# Substitutions in a minibinder against a Streptomyces DUF4258 protein

The target was a DUF4258 domain-containing protein from Streptomyces.

Target sequence: MSEWRFLRTPHTIDQIAGLPVEARLPALELIDALETDPYAITAPYGEDDGLTRAASFSDWGTMVILCNPITKRITLLAVVWTG

Starting binder sequence: PNKIMEEYAKHMSPKDAEIYKKKFPEMVKEVLKILEKNGIDEAPNASEKDLEKILKELEKLAKKLGLSPVMVLAIAEFDIEQLKKILEELEKSQ

Folding the sequences together gives this model.
């Protein structure tokens, strides 16, 4: 059984830390949920290259991620907060 | 046909997959050069400095090849030995 791993690099940590305090827990909860199966809870973002995906963690917050189905790694590409 | 290339391509439209397959050997070769130039033995998540060093180079490579930066970054997650094996397989198929 392959497990997905959301990469918690300094870049990822800096982006999450840049969120308002009320957004941080929902973002972390989405990160944990993505490690089960990111394709099941995301949708294509922008051009559908099969790897770039997005999911919402709040009515105001969206993550854009790289889903690598071969390495089973998830990389945070961007986080957007509009609230 | 390289199995890694085909696995990524199956998530793309037929047109994008065709471009990707044509550019795949050059992409892998150039990513390997970028990793070697920067002394990176493992995926770019090994340190913050290694990641920062190569992100701009990977973006420029993607633009040059007409590929999504995400496709190039996905290949950069492989280590140098895996990339060398991929290139060996591609050369045998020619």
């Amino acid at each position: 059984m392959s497990e997905w791993r959301f990469l918690r690099t300094p870049h990822t940590i800096d982006q999450i830390a840049g969120l308002p305090v009320e957004a941080r827990l929902p973002a972390l909860e989405l990160i944990d949920a993505l490690e089960t199966d990111p394709y099941a809870i995301t949708a294509p973002y922008g051009e559908d290259d099969g790897l770039t995906r997005a999911a919402s963690f709040s009515d105001w917050g969206t993550m854009v991620i790289l889903c690598n189905p071969i390495t089973k790694r998830i990389t945070l590409l961007a986080v957007v907060w509009t609230g | 046909p390289n199995k890694i290339m085909e696995e990524y391509a199956k998530h793309m439209s037929p047109k994008d997959a065709e471009i990707y397959k044509k550019k795949f050997p050059e992409m892998v070769k150039e990513v390997l050069k970028i990793l070697e130039k920067n002394g990176i033995d493992e995926a770019p998540n090994a340190s913050e400095k290694d990641l920062e060093k190569i992100l701009k180079e990977l973006e420029k490579l993607a633009k040059k090849l007409g590929l999504s930066p995400v496709m190039v970054l996905a290949i950069a997650e492989f280590d140098i030995e895996q990339l060398k094996k991929i290139l060996e397989e591609l050369e045998k198929s020619q």

None of these binders was made or assayed, and all structures and binding effects are computed predictions.

## Step 1: V70S

With V70S, the modelled interaction got much stronger. The starting binder could not be placed reliably on the target, whereas this variant took up a defined position, with S70 in helix 4 hydrogen-bonded to target T52. A small hydroxyl-bearing side chain probably suited this spot better than valine, which is branched and nonpolar. The substitution was carried forward.

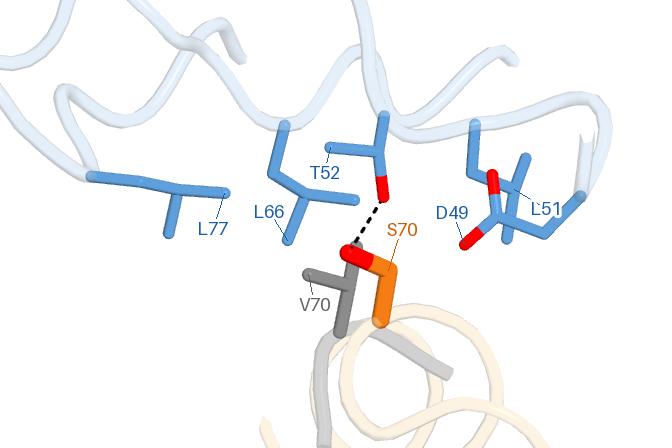
V70S near target D49, L51, T52 and L66, with the old side chain in gray, the new one in orange and target residues in blue. Each close-up shows one of several predicted models, with close polar atoms joined by dashes; the text follows the consensus of the predictions, so the two can differ.

## Step 2: E48V and A74Y

Adding E48V and A74Y to the best design so far gave a much poorer predicted binder, with no dependable placement. Binder E48, in helix 3, had hydrogen-bonded to the backbone of target H11, and the backbone of binder A74, in helix 4, to target N68. Such a close main-chain approach may have left no room for tyrosine, although the two substitutions were not separated.

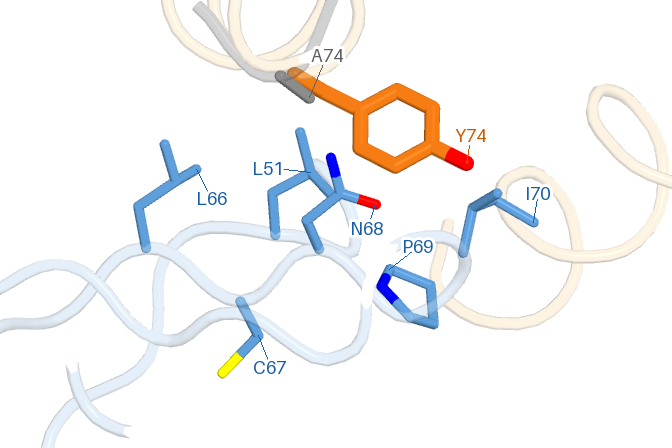
A74Y with target L51, L66, N68, P69 and I70.

## Step 3: Y8L

Y8L weakened the modelled interaction. The tyrosine, in binder helix 1, had hydrogen-bonded to target N68 and rested against N68, P69 and I70. Leucine preserved the nonpolar contacts with P69 and I70 but, being shorter and lacking a hydroxyl, lost N68, which plausibly explained the decline. Elsewhere, binder I4 met target I70, and binder E48 ceased to lean on target H11. Tyrosine was retained.

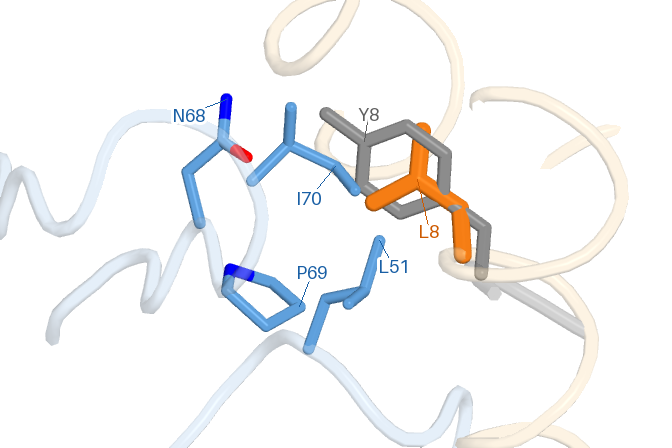
Y8L beside target L51, N68, P69 and I70.

## Step 4: A74H and F78H

The variant carrying A74H and F78H was a far poorer predicted binder. F78, in the loop after binder helix 4, had lain against target I70 and T71, near the bond between the binder's A74 backbone and target N68. Histidine added bulk at 74 and polarity at 78. Either could have been responsible, and no trustworthy complex emerged to distinguish them.

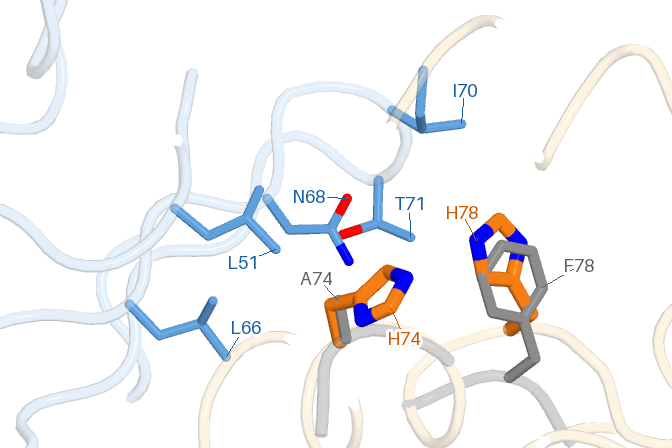
A74H and F78H with target L66, N68, I70 and T71.

## Step 5: Y8L, H11F and A74G

Together, Y8L, H11F and A74G made the modelled interaction much weaker and left the binder's position uncertain. Binder H11, in helix 1, had contacted target Y39, G50 and P69. Since Y8L alone had cost less, the other substitutions probably added to the damage. Phenylalanine might have fitted the histidine's site badly, or glycine might have loosened helix 4 where it met target N68.

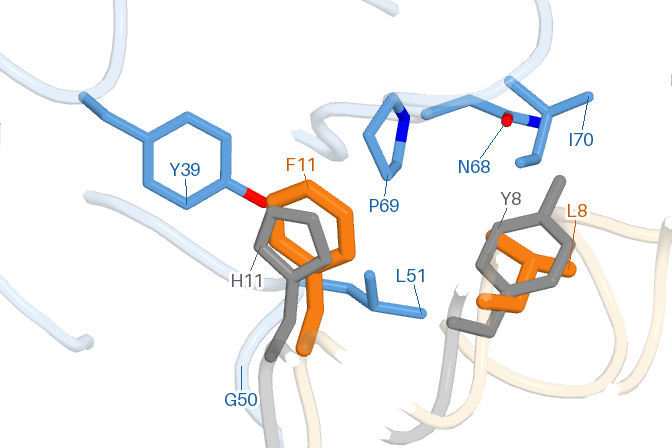
Y8L and H11F with target Y39, G50, N68, P69 and I70.

## Step 6: Y8I and E77D

Y8I with E77D produced a much poorer predicted binder. Isoleucine touched target L51 and I70 but gave up N68 and P69. In binder helix 4, E77 had hydrogen-bonded to target N68, T71 and T75; the shorter aspartate lost the bond to T75 while gaining a salt bridge with target R73. The new charge pair evidently did not offset the losses, whose division between the substitutions was unclear.

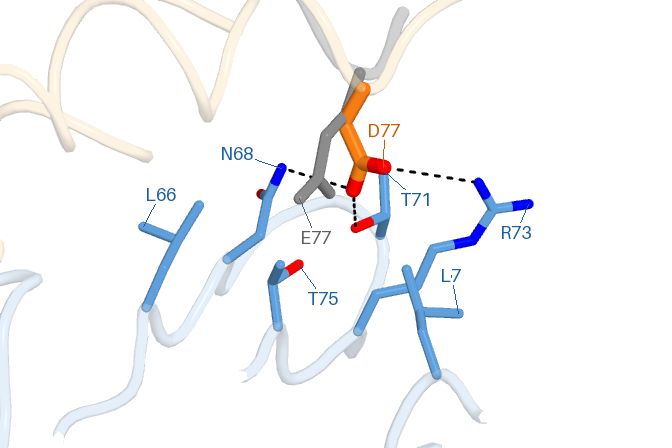
E77D among target N68, T71, R73 and T75.

## Step 7: H11M and M71Q

After H11M and M71Q, the modelled interaction was about as strong as before. Binder M11 still met target Y39 and G50, though not P69. Glutamine at 71, in helix 4, kept the methionine's contact with target D49, added a hydrogen bond to that residue's backbone and reached target L51. Binder E48 lost its packing against target H11. Gains and losses may have cancelled, and neither substitution was kept.

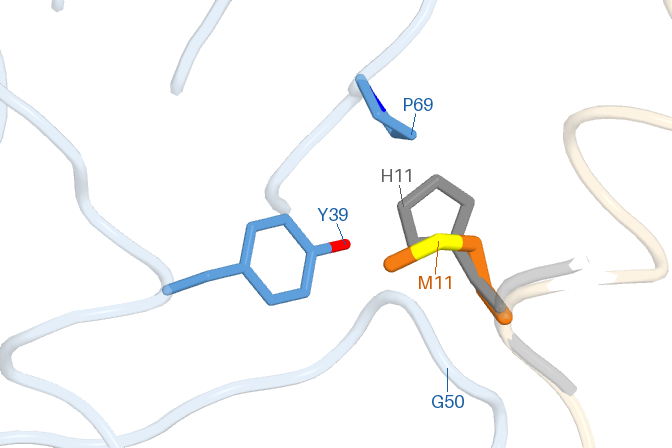
H11M beside target Y39, G50 and P69.

## Step 8: E48P

E48P left predicted binding essentially unchanged. The binder's glutamate had touched target H11 and bonded to its backbone, but also sat near the like charge of target D14. Proline made no lasting contact. Either the attraction and repulsion had roughly balanced, or this part of helix 3 contributed little. The best design so far still carried only V70S.

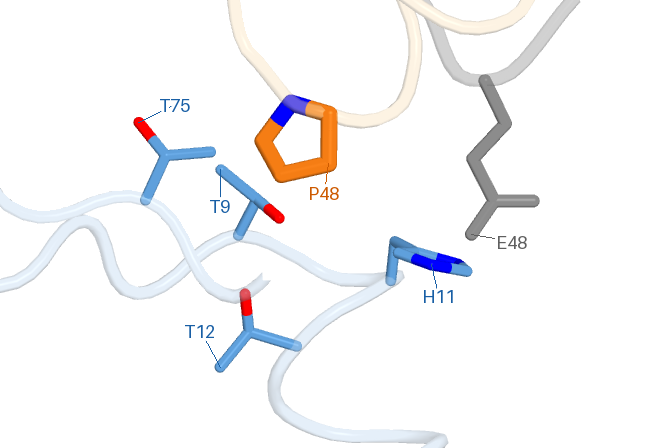
E48P near target T9, H11 and T12, with the old binder superimposed on the new pose.

## Step 9: S70T

The modelled interaction got much weaker with S70T. Threonine maintained the hydrogen bond to target T52 and pressed against target L51, T52 and L66. Binder Y8 also reached target L51, while binder E48 no longer rested on target H11. These contacts did not explain so large a loss. Threonine shares the β-branched shape of the original valine, however, which suggested that branching close to the backbone fitted poorly here.

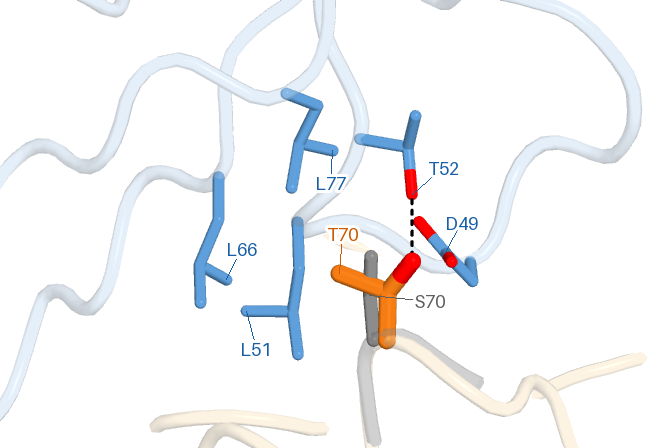
S70T with target L51, T52 and L66.

## Step 10: E48M and S70Y

Combining E48M with S70Y yielded a far poorer predicted binder that lacked a settled orientation. Because binder position 48 had tolerated proline, suspicion fell mainly on the tyrosine, although it was not examined alone. Its hydroxyl lies beyond a large ring and was unlikely to replace that of serine beside target T52.

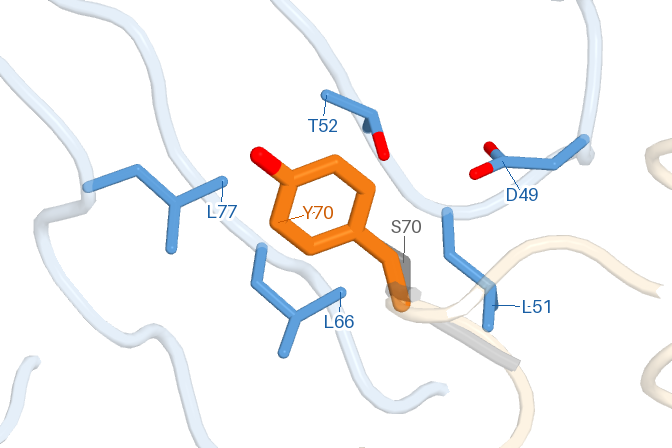
S70Y near target D49, L51, T52, L66 and L77.

## Step 11: S68V and S70L

S68V and S70L greatly weakened the modelled interaction, and no reliable complex was obtained. Binder S68, in the loop before helix 4, had hydrogen-bonded to target D49, as binder S70 had to target T52. Both replacements exchanged a small polar group for a larger hydrocarbon, so lost bonds, crowding or both could have contributed.

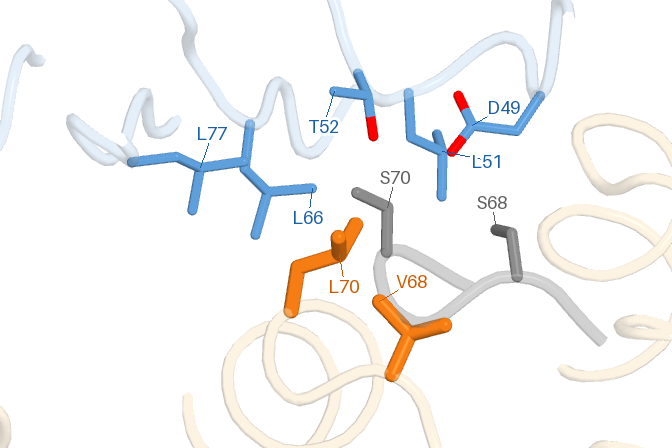
S70L and S68V with target D49, L51 and T52.

## Step 12: E77K

E77K alone made the design a much poorer predicted binder, whose position on the target was unresolved. The glutamate had hydrogen-bonded to target N68, T71 and T75 and lain against target R73. Lysine's charged amine cannot accept hydrogen bonds and would be repelled by arginine, so the site appeared to favor a carboxylate.

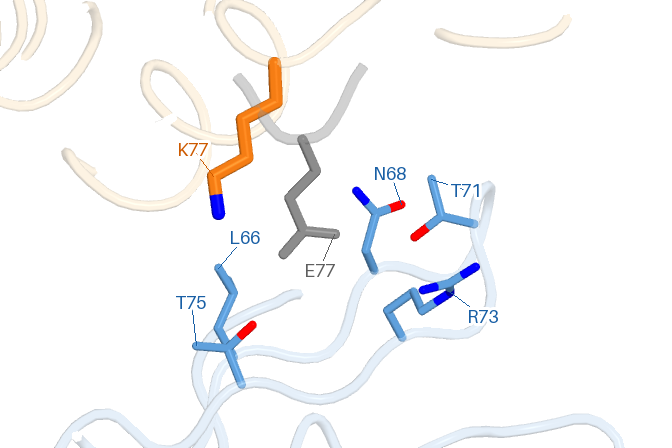
E77K among target N68, T71, R73 and T75.

## Step 13: K33E, S70T and E77D

With K33E, S70T and E77D, the modelled interaction again got much weaker. Binder position 33, in helix 2, had no persistent partner before or after. Binder T70 hydrogen-bonded to target D49 and T52, and binder Y8 gained contact with target L51. Binder D77 held target N68 and T71 and paired with R73, but lost T75. S70T had been very costly alone, so the result said little about aspartate.

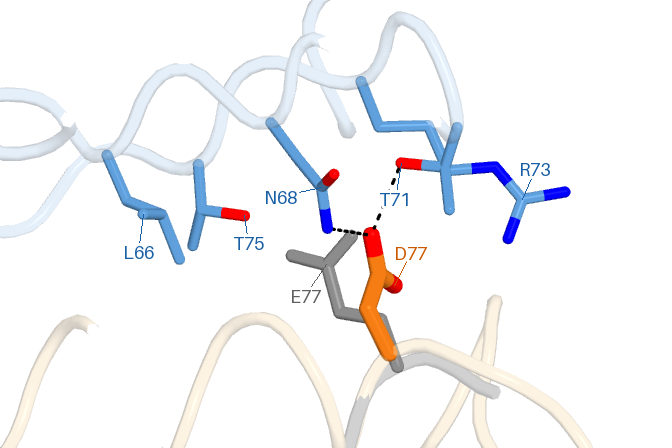
E77D with target L66, N68, T71, R73 and T75.

## Step 14: E7L, L73W and E77W

A far poorer predicted binder resulted from E7L, L73W and E77W. Binder E7, in helix 1, had touched target I70, and binder L73, in helix 4, had touched target L66. The variant could not be positioned with confidence. Removing the carboxylate at 77 was a plausible cause, as was placing two bulky indole rings on the same face of helix 4.

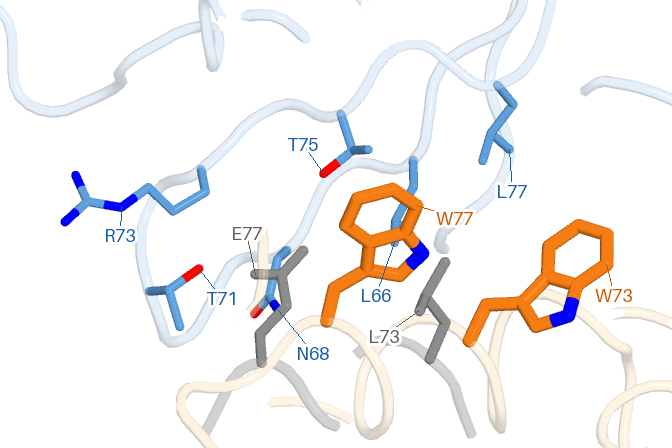
E77W and L73W near target L66, N68, T71, R73 and T75.

## Step 15: S70N

S70N gave a poorer predicted binder. Asparagine still hydrogen-bonded to target T52 and also touched target L66, while packing between binder E48 and target H11 disappeared. The penalty was smaller than with threonine, consistent with a tight site that tolerated extra length better than β-branching. Serine stayed in the best design so far.

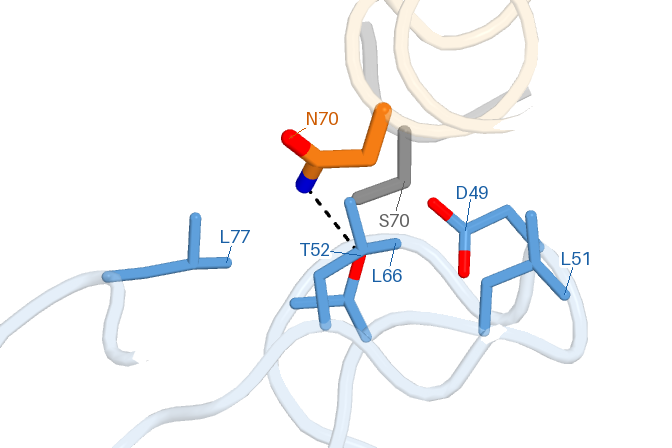
S70N beside target L51, T52 and L66.

## Step 16: Y8I, K63E and E77D

The modelled interaction became much weaker with Y8I, K63E and E77D. Binder position 63, in helix 3, made no sustained contact in either form. As in step 6, binder I8 met target L51 and I70 without N68 or P69, and binder D77 bonded to target N68 and T71, this time without the salt bridge. Binder I4 and S70 gained contacts with target I70 and L51, respectively, while binder L73 slipped from target L66. Given step 3, losing the tyrosine probably contributed.

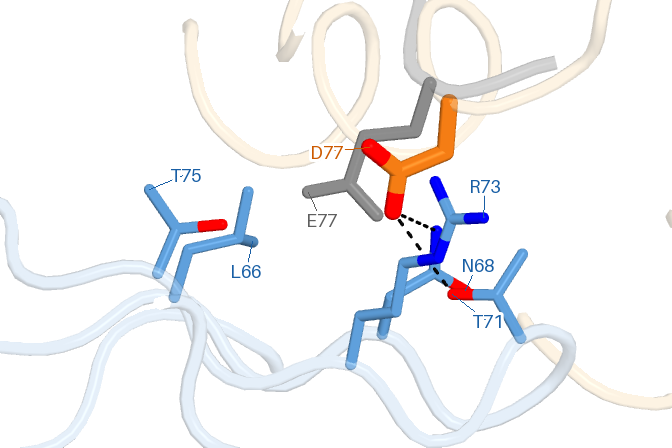
E77D near target N68, T71, R73 and T75.

## Step 17: D16M and Y20F

The modelled interaction became stronger with D16M and Y20F, both in binder helix 2. The aspartate had only grazed target D48 and D49, whereas methionine settled against D49. Removing a negative charge beside this acidic loop may have eased repulsion. Neither residue at 20 made steady contact with the target, but an effect within the binder could not be excluded. Binder L73 drew back from target L66. Both substitutions joined V70S in the best design so far.

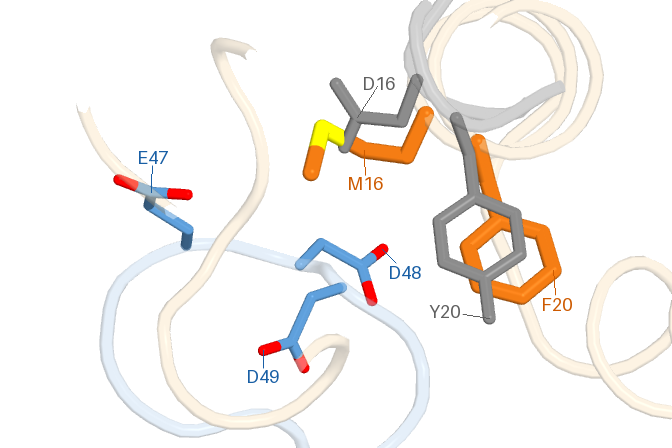
D16M and Y20F with target E47, D48 and D49.

## Step 18: S13P, L73R and E77D

S13P, L73R and E77D gave a better predicted binder than the step 17 design, and all were kept. Proline, in the loop between binder helices 1 and 2, rested against target D48, which serine had only brushed, and binder M16 now reached target E47. Proline may have stiffened this loop in a useful shape.

Binder L73 had only skimmed target L66, and the arginine replacing it made similarly faint contact with target L66, T75 and L77. Binder D77 retained the bonds to target N68 and T71 but lost the glutamate's packing against target N68 and R73; the T75 bond was already absent from the preceding design. No single substitution could be credited, but aspartate was evidently acceptable in this setting.

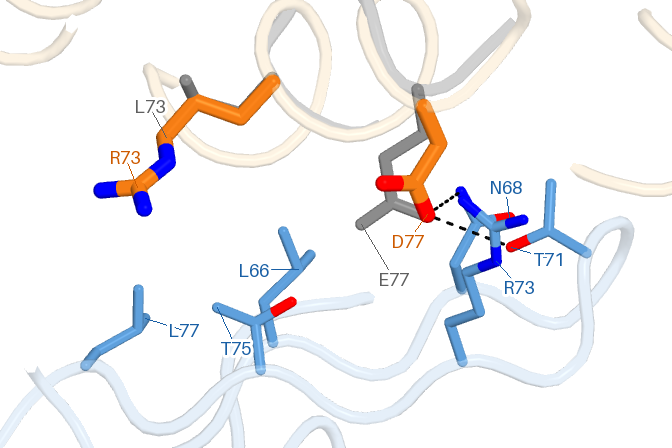
E77D and L73R with target L66, N68, T71, T75 and L77.

## The final design

The best design overall carried S13P, D16M, Y20F, V70S, L73R and E77D. It was a far better predicted binder than the start and had a confidently modelled interface.

Final binder sequence: PNKIMEEYAKHMPPKMAEIFKKKFPEMVKEVLKILEKNGIDEAPNASEKDLEKILKELEKLAKKLGLSPSMVRAIADFDIEQLKKILEELEKSQ

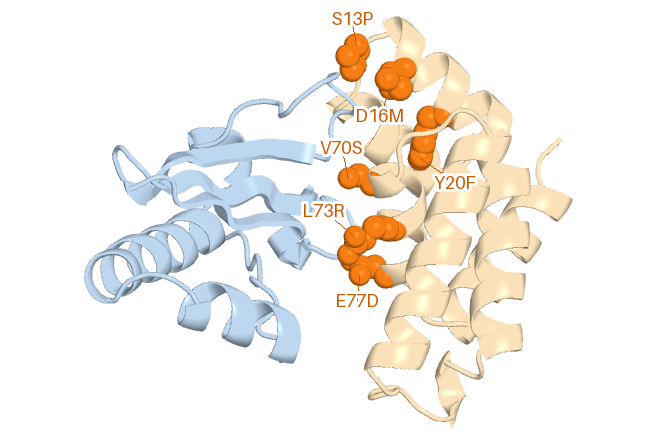
The whole final complex, with the target in pale blue, the binder in pale orange and side chains that differ from the start as orange spheres.

## What the predictions favored

Much of the interface centered on target N68 to T71. Binder Y8, the A74 backbone and D77 hydrogen-bonded to target N68, with D77 also bonding to T71, while binder I4, E7, Y8 and F78 surrounded target I70. The predictions favored tyrosine over aliphatic residues at binder position 8, and an acidic side chain at 77. Alanine at 74 and phenylalanine at 78 were the safer choices, although they were replaced only in combinations.

The clearest preference was for serine at binder position 70, facing target T52. Threonine and asparagine formed the same bond and touched more of the target, yet weakened predicted binding, so small size seemed to matter as well as polarity.

Along the target's acidic loop, E47 to D49, the predictions favored uncharged binder residues: a hydrogen-bonding serine at 68, with P13, M16 and M71 supplying packing. This evidence also came from grouped substitutions. Binder positions 11 and 71 tolerated a joint change, 48 accepted proline, and the leucine at 73 was dispensable.

The changes to avoid, according to the predictions, were larger or branched side chains at binder position 70, aliphatic replacements at 8 and a positive charge at 77. Less certainly, they also argued against bulk at 74 and a negative charge facing the acidic loop.